The target is protein GrpE from Bacteroidales: MESNENVKVEEEVKDTPLTEETNNEVNNPESAAEEQTEEKVLTEEEKLQAELAAAKAEIDELKNQMLYKQAEFENFRKRTLKEKAELIDTAGGRVLKNFLPVMDDMERAMANMEKAEDVAAVKEGVALIIDKFVKALASEGVAKMDVVGKDFDADLHEAVAMVPGMGEDNKNKVIDCVQTGYMIKDKVLRHAKVAVGQ

The starting minibinder: DDDDDDDDDEIRREIKERFRDILRLFRKAIDDLRDLIKLVEKIIDDDDDDDDDDKKNLRKVLEDLKSAERKLEKLSKAVEEELDDD

Structure prediction before any mutation:
Amino acid sequence: MESNENVKVEEEVKDTPLTEETNNEVNNPESAAEEQTEEKVLTEEEKLQAELAAAKAEIDELKNQMLYKQAEFENFRKRTLKEKAELIDTAGGRVLKNFLPVMDDMERAMANMEKAEDVAAVKEGVALIIDKFVKALASEGVAKMDVVGKDFDADLHEAVAMVPGMGEDNKNKVIDCVQTGYMIKDKVLRHAKVAVGQ
Amino acid sequence: DDDDDDDDDEIRREIKERFRDILRLFRKAIDDLRDLIKLVEKIIDDDDDDDDDDKKNLRKVLEDLKSAERKLEKLSKAVEEELDDD
Repeated sequence: MESNENVKVEEEVKDTPLTEETNNEVNNPESAAEEQTEEKVLTEEEKLQAELAAAKAEIDELKNQMLYKQAEFENFRKRTLKEKAELIDTAGGRVLKNFLPVMDDMERAMANMEKAEDVAAVKEGVALIIDKFVKALASEGVAKMDVVGKDFDADLHEAVAMVPGMGEDNKNKVIDCVQTGYMIKDKVLRHAKVAVGQ
Repeated sequence: DDDDDDDDDEIRREIKERFRDILRLFRKAIDDLRDLIKLVEKIIDDDDDDDDDDKKNLRKVLEDLKSAERKLEKLSKAVEEELDDD
């Protein structure tokens, strides 16, 4: 980024205190020949110093190129690892999403049993199975959304009904959850179907 | 030309392990559902009053439990087929 100020401080040897006149024309055959000879014939030390400076500049440029390539590689590596993790999560998520209708059937069964007063053993059995399924889903990173009373959020929720007459403080809030939404880690596995206050 | 297929094999192993864990869960769930279905069927058969609202509700519960079992059996079979693919 700030590599353009690596100034080569190798100044040429100033044994030519000479004036700038020599740049414009050849004034004197003898003097021009000597000047030309001296200007063209650098000492071996001066040539080696110039070659060293050029080599150092090339090394610095290659180092900068290498640092840039290294950063590109690390960014690519991080992106690739993230994509692999998402592929694994997506594969499991599709199977778990197809399991959610089983949860829906079990929850509907529980709702129907709460209307039947004399079946406590069946109610306990269904509740136990639901608890086992919730825990199994949690072990795979799947959790129910908490939606009732929250603001409607189209990224998480799907509005299937609008309910008027719930008061000003319930406008655009989730009044009821018709179908449970689920998250897998920090992603939406299934949107919640909700009734929203009007 | 790309000879880094070790990473792809590792991903496939991880996906298969997740599928095996899910399959174990589904098989246990099927067993539990079948036991519950039998309980509900026995309660319905022992009830003499056919017009009882509780019996009508239990028949709906039974339908839902059987639906859950069928969906789970179908899903378990699909997962088993994925595990058998090389």

All structures and binding outcomes here are computed predictions, not laboratory measurements.

## Variant 1

True or false: L33F+L39Q+A68S binds less tightly than the starting design, our first baseline.

Prediction: True, it binds less tightly.

In the baseline, binder Leu33 rests on target Met106, Leu39 grazes Ala121 and Val122, and Ala68 sits against Asp105. The variant has no reliable pose, so added bulk or polarity is only a possible cause.

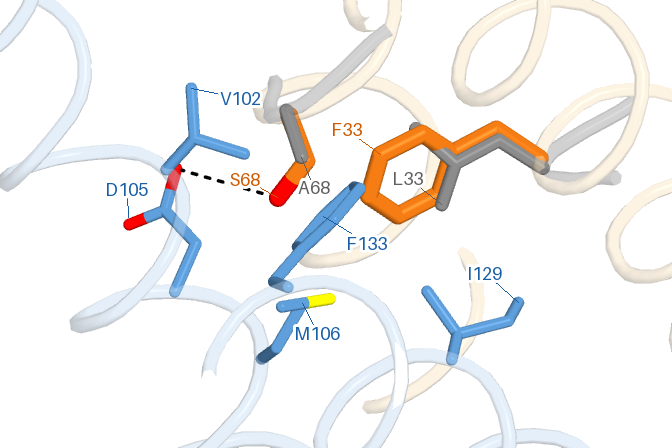
L33F and A68S near target Asp105 and Met106, with old side chains gray, new ones orange and target residues blue. Here and below, any dashes link polar atoms that lie close in one sampled model; a bond that most other predictions lack is treated as absent in the text.

## Variant 2

Does F19M tighten or loosen the modelled complex?

Prediction: Neither; it is essentially unchanged.

Methionine covers target Val95 as phenylalanine did, suggesting this first-helix position needs no ring. The baseline stays.

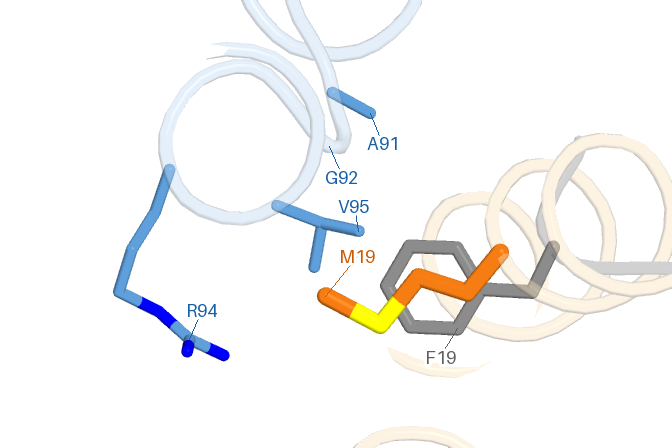
F19M beside target Ala91 and Val95.

## Variant 3

What's the likely effect of L65Y+S67E?

Prediction: Likely a large loss in binding.

On the baseline's second helix, Leu65 contacts target Met106 and Ser67 hydrogen-bonds to Asp105. Tyrosine may crowd the first site and glutamate may repel the aspartate, but the variant's placement is too uncertain to tell.

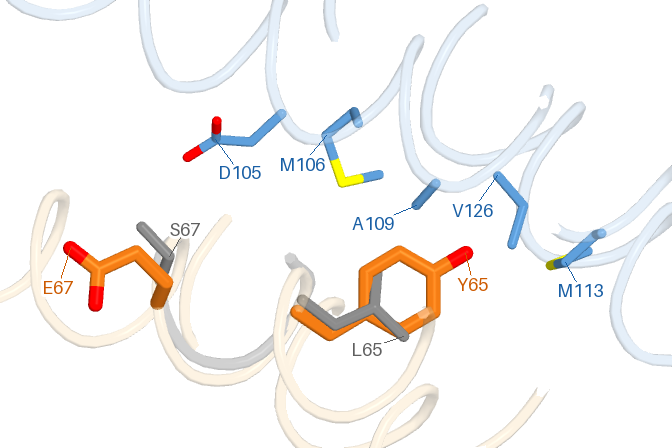
L65Y and S67E near target Asp105 and Met106.

## Variant 4

True or false: K28W binds less tightly than the baseline.

Prediction: False; binding is roughly equal.

Binder Lys28 sits near the like-charged target Lys132. Tryptophan removes that pairing and leans on the lysine, but brings no clear benefit and is not kept.

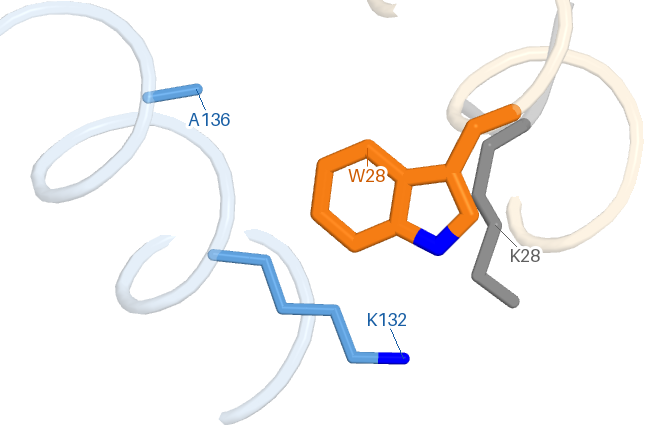
K28W beside target Lys132 and Ala136.

## Variant 5

In the model, does E14D+L58I+L65Y tighten or loosen the complex?

Prediction: It loosens it greatly.

The original binder residues touch target Ile88, Val119 and Met106, respectively. No dependable pose emerges. Both variants containing Tyr65 fare badly, making its bulk a suspect, though it is never tried alone.

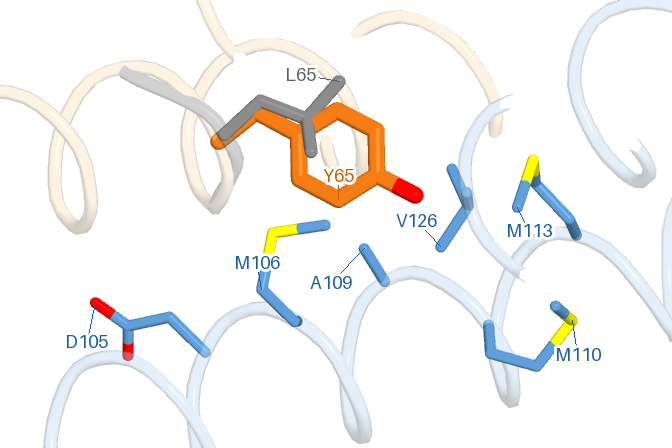
L65Y, laid onto the baseline's pose, near target Met106 and Ala109.

## Variant 6

What's the likely effect of I11S+R18G+L65I?

Prediction: Likely no real change.

Binder Ser11 keeps target Lys84 but loses Ile88, Gly18 gives up the salt bridge to Glu140, and Ile65 only brushes Met106. Those contacts seem dispensable, or are offset by new packing from binder Leu33 and Ala68. The baseline stands.

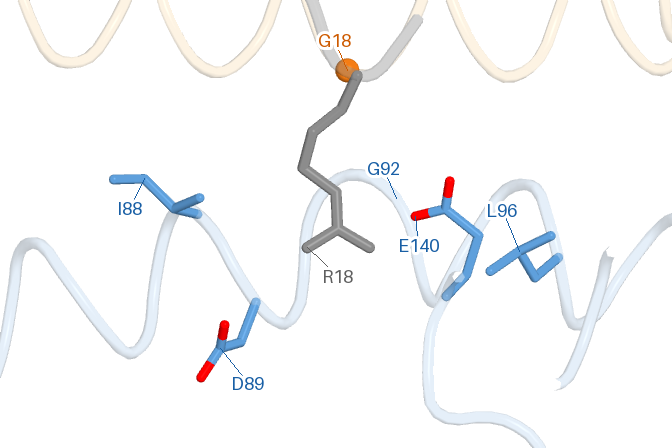
R18G near target Asp89 and Glu140.

## Variant 7

True or false: F26I+A29V binds less tightly than the baseline.

Prediction: False; the two bind about equally.

Binder Ile26 keeps target Phe99 but lets go of Val95, while Val29 meets Phe133 as alanine did. This greasy patch appears to tolerate some reshuffling of hydrophobic bulk. Neither edit is kept.

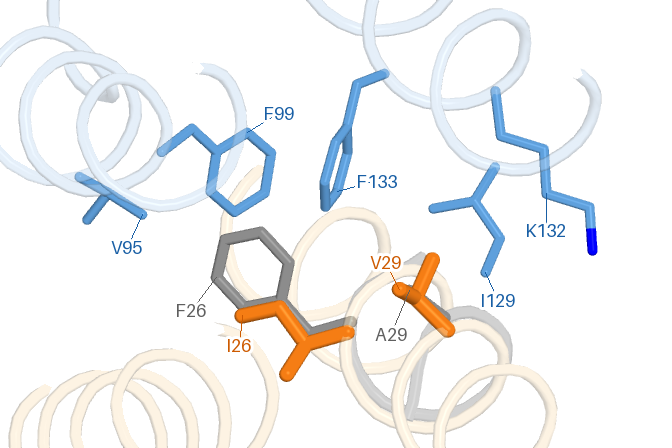
F26I and A29V facing target Val95, Phe99 and Phe133.

## Variant 8

Does I43S+D64W tighten or loosen the computed complex?

Prediction: It tightens it greatly.

Binder Ser43 barely reaches target Val122, which isoleucine covered. Trp64 trades aspartate's salt bridge to target Arg108 and hydrogen bond to Asn112 for packing across Asp105, Arg108 and Ala109. The broad ring may help, as may removing a negative charge near Asp105, but neither edit is isolated. This becomes the baseline.

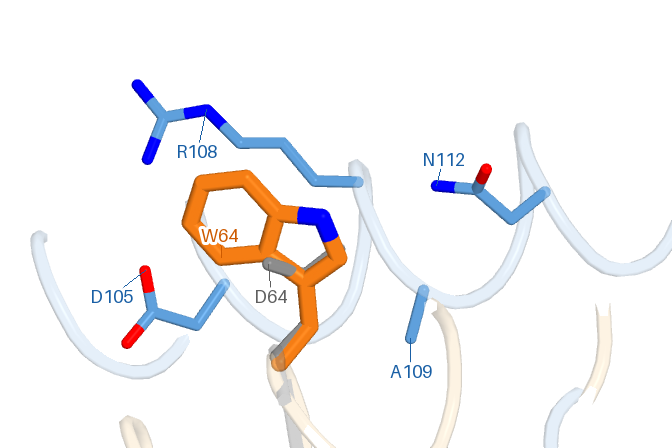
D64W beside target Asp105, Arg108, Ala109 and Asn112.

## Variant 9

What's the likely effect of I22M+L65E+L72R?

Prediction: Likely a steep drop in binding.

In the baseline, binder Ile22 contacts target Val95 and Leu96, Leu65 contacts Met106 and Ala109, and Leu72 contacts Phe99. The variant cannot be placed with confidence. Burying charges against such nonpolar residues is a plausible cause.

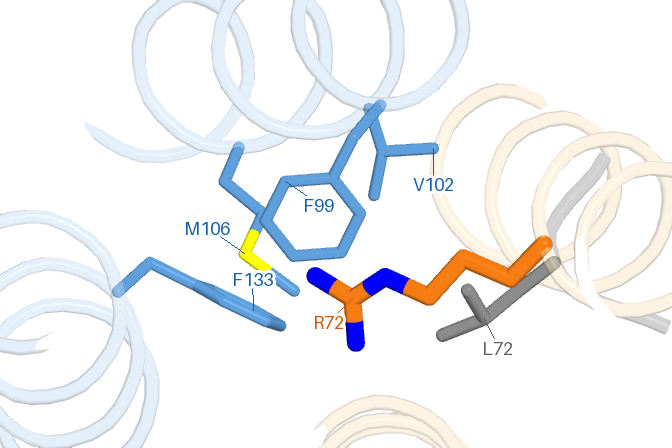
L72R near target Phe99 and Val102.

## Variant 10

True or false: K71Y+L72F binds less tightly than the baseline.

Prediction: True, and by a wide margin.

Tyrosine cannot reproduce binder Lys71's salt bridge to target Asp105, and phenylalanine may be too large for Leu72's place against Phe99. Without a trustworthy pose, both explanations remain guesses.

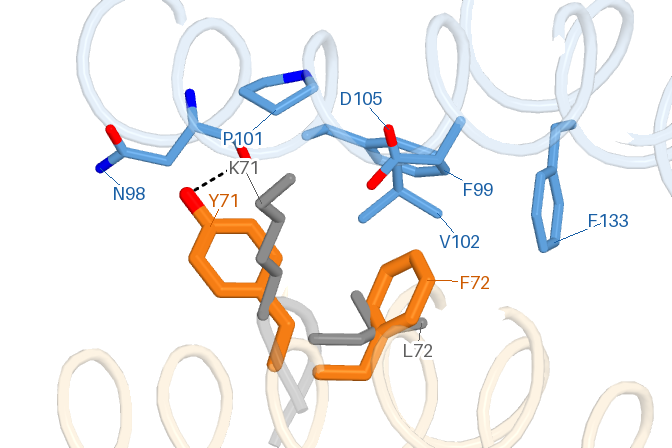
K71Y and L72F near target Phe99, Pro101 and Asp105.

## Variant 11

In the model, does L25F+D54N+K60L tighten or loosen the complex?

Prediction: It tightens the complex.

Binder Leu25 reaches only target Ala136, whereas Phe25 adds the aromatic Phe99 and Phe133. Asn54 keeps a hydrogen bond to the backbone of target Glu117 while removing a negative charge beside Asp118. Leu60 lies on Asn112, as lysine did. Fuller packing and less repulsion could both contribute, and all three edits enter the baseline.

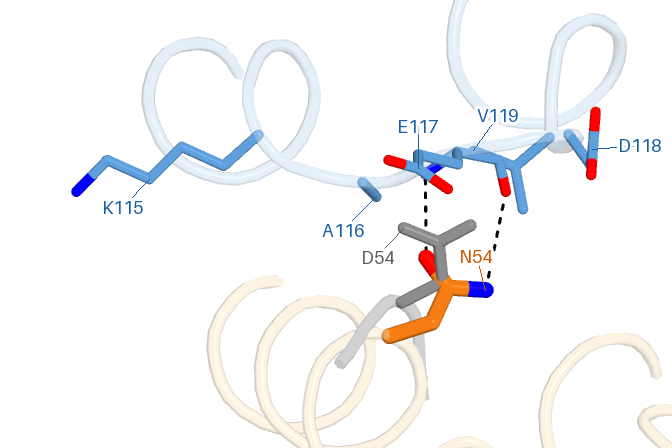
D54N beside target Ala116, Glu117 and Asp118.

## Variant 12

What's the likely effect of E14R+L39K+K71R?

Prediction: Likely little difference.

Binder Arg14 still lies on target Ile88 despite the reversed charge, and Lys39 loosens its contact with Val122. Arg71 preserves the salt bridge to Asp105, so either positive side chain seems to serve. The baseline is unchanged.

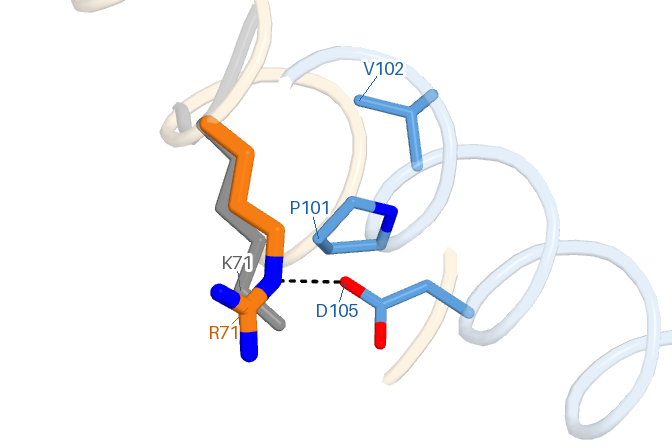
K71R beside target Pro101 and Asp105.

## Variant 13

True or false: L39M binds less tightly than the baseline.

Prediction: False; binding is much the same.

Methionine, similarly sized and hydrophobic, takes over leucine's contact with target Val122. The binder keeps Leu39.

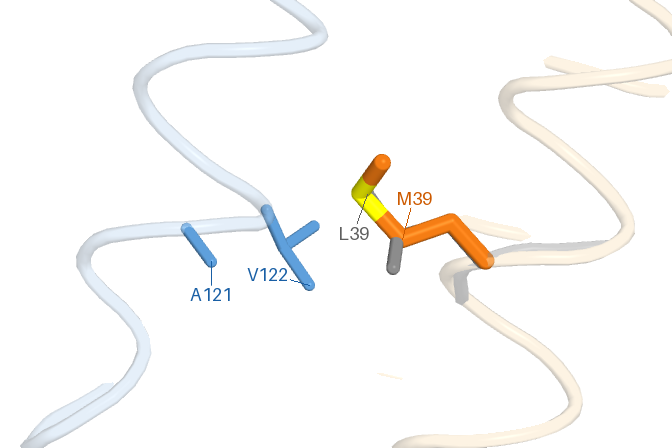
L39M beside target Ala121 and Val122.

## Variant 14

Does F25L+L39M+N54Q tighten or loosen the modelled complex?

Prediction: It loosens the complex.

Binder Leu25 retreats to target Ala136, losing Phe99 and Phe133. L39M is neutral alone, and Gln54 keeps the backbone hydrogen bond to target Glu117. That points toward the missing ring, although binder Asn57 also loses its hold on target Lys115, so N54Q may share responsibility. The baseline stays.

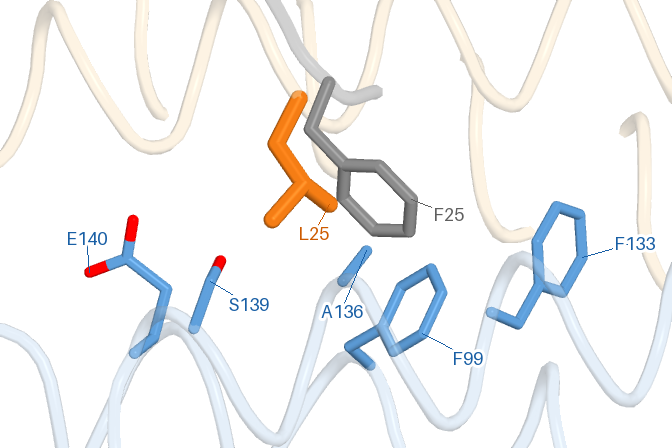
F25L facing target Phe99, Phe133 and Ala136.

## Variant 15

What's the likely effect of I22Y?

Prediction: Likely a gain in binding.

Tyrosine keeps isoleucine's contacts with target Val95 and Leu96, extends to Gly92 and hydrogen-bonds to Glu140, which loses its salt bridge to binder Arg18. A ring with a polar tip seems well suited to a nonpolar patch bordered by an acid. This single edit joins the baseline.

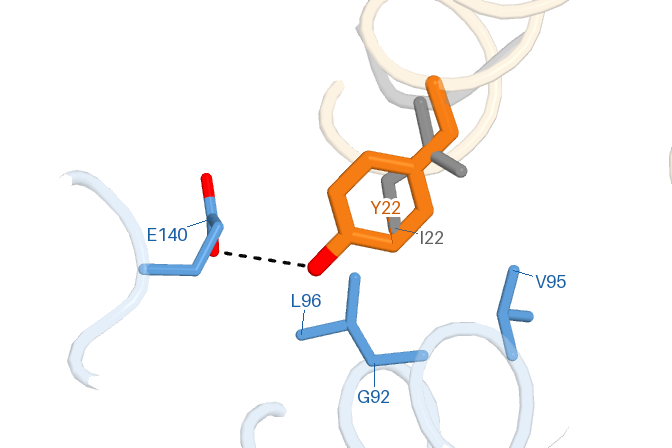
I22Y among target Gly92, Val95, Leu96 and Glu140.

## Variant 16

True or false: L39M+W64N binds less tightly than the baseline.

Prediction: False; binding is comparable.

Binder Met39 keeps leucine's contacts with target Ala121 and Val122. Asn64 loses Asp105 but still touches Arg108, and hydrogen-bonds to Asn112 and the Ala109 backbone. Tryptophan therefore looks replaceable, and the earlier gain may owe more to removing Asp64, or to I43S. Neither new edit is kept.

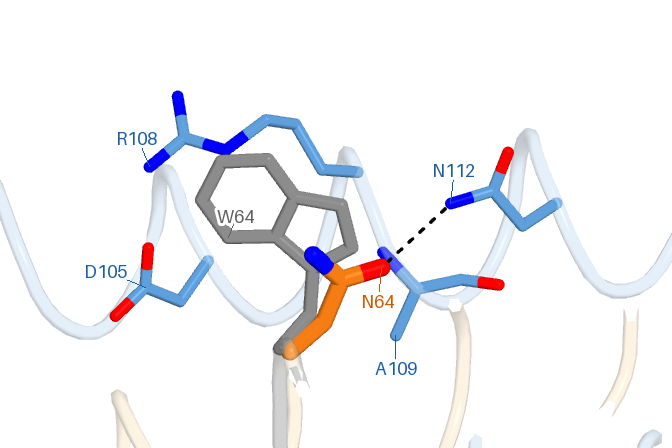
W64N beside target Asp105, Arg108, Ala109 and Asn112.

## What GrpE wants from a binder

The best design is variant 15, which carries I22Y+L25F+I43S+D54N+K60L+D64W and is predicted to bind far better than the start: DDDDDDDDDEIRREIKERFRDYLRFFRKAIDDLRDLIKLVEKSIDDDDDDDDDNKKNLRLVLEWLKSAERKLEKLSKAVEEELDDD

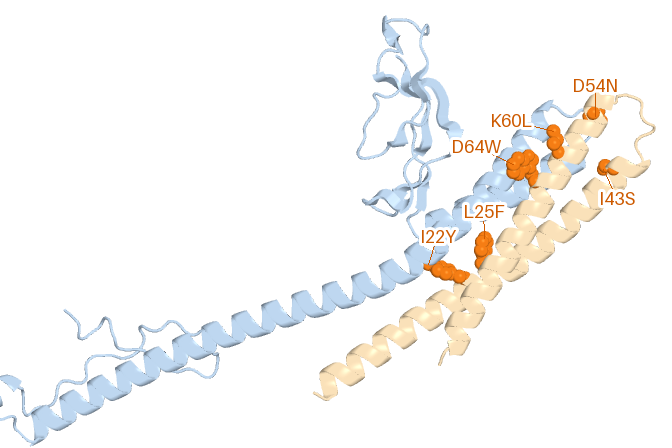
The final complex, with the target pale blue, the binder pale orange and side chains that differ from the start as orange spheres.

The predictions favor a hydrophobic face spanning both binder helices. Binder Phe26, Leu33, Leu36, Leu65 and Leu72 cover a strip including target Val95, Phe99, Met106 and Ile129. Aromatics suit its margin: Tyr22, the one gain traced to a single edit, reaches target Glu140, and Phe25 probably helps by meeting Phe99 and Phe133.

Near the target's acids, the models favor lysine or arginine at binder position 71 and uncharged residues at 54 and 64, with either tryptophan or asparagine serving at 64. Binder positions 14, 19, 28 and 39 appear forgiving.

Avoid charges or large rings at binder positions 65 and 72, and be wary of crowding position 33 or putting an acid at 67, opposite target Asp105. These cautions all come from combined edits, so no single substitution is established as the cause.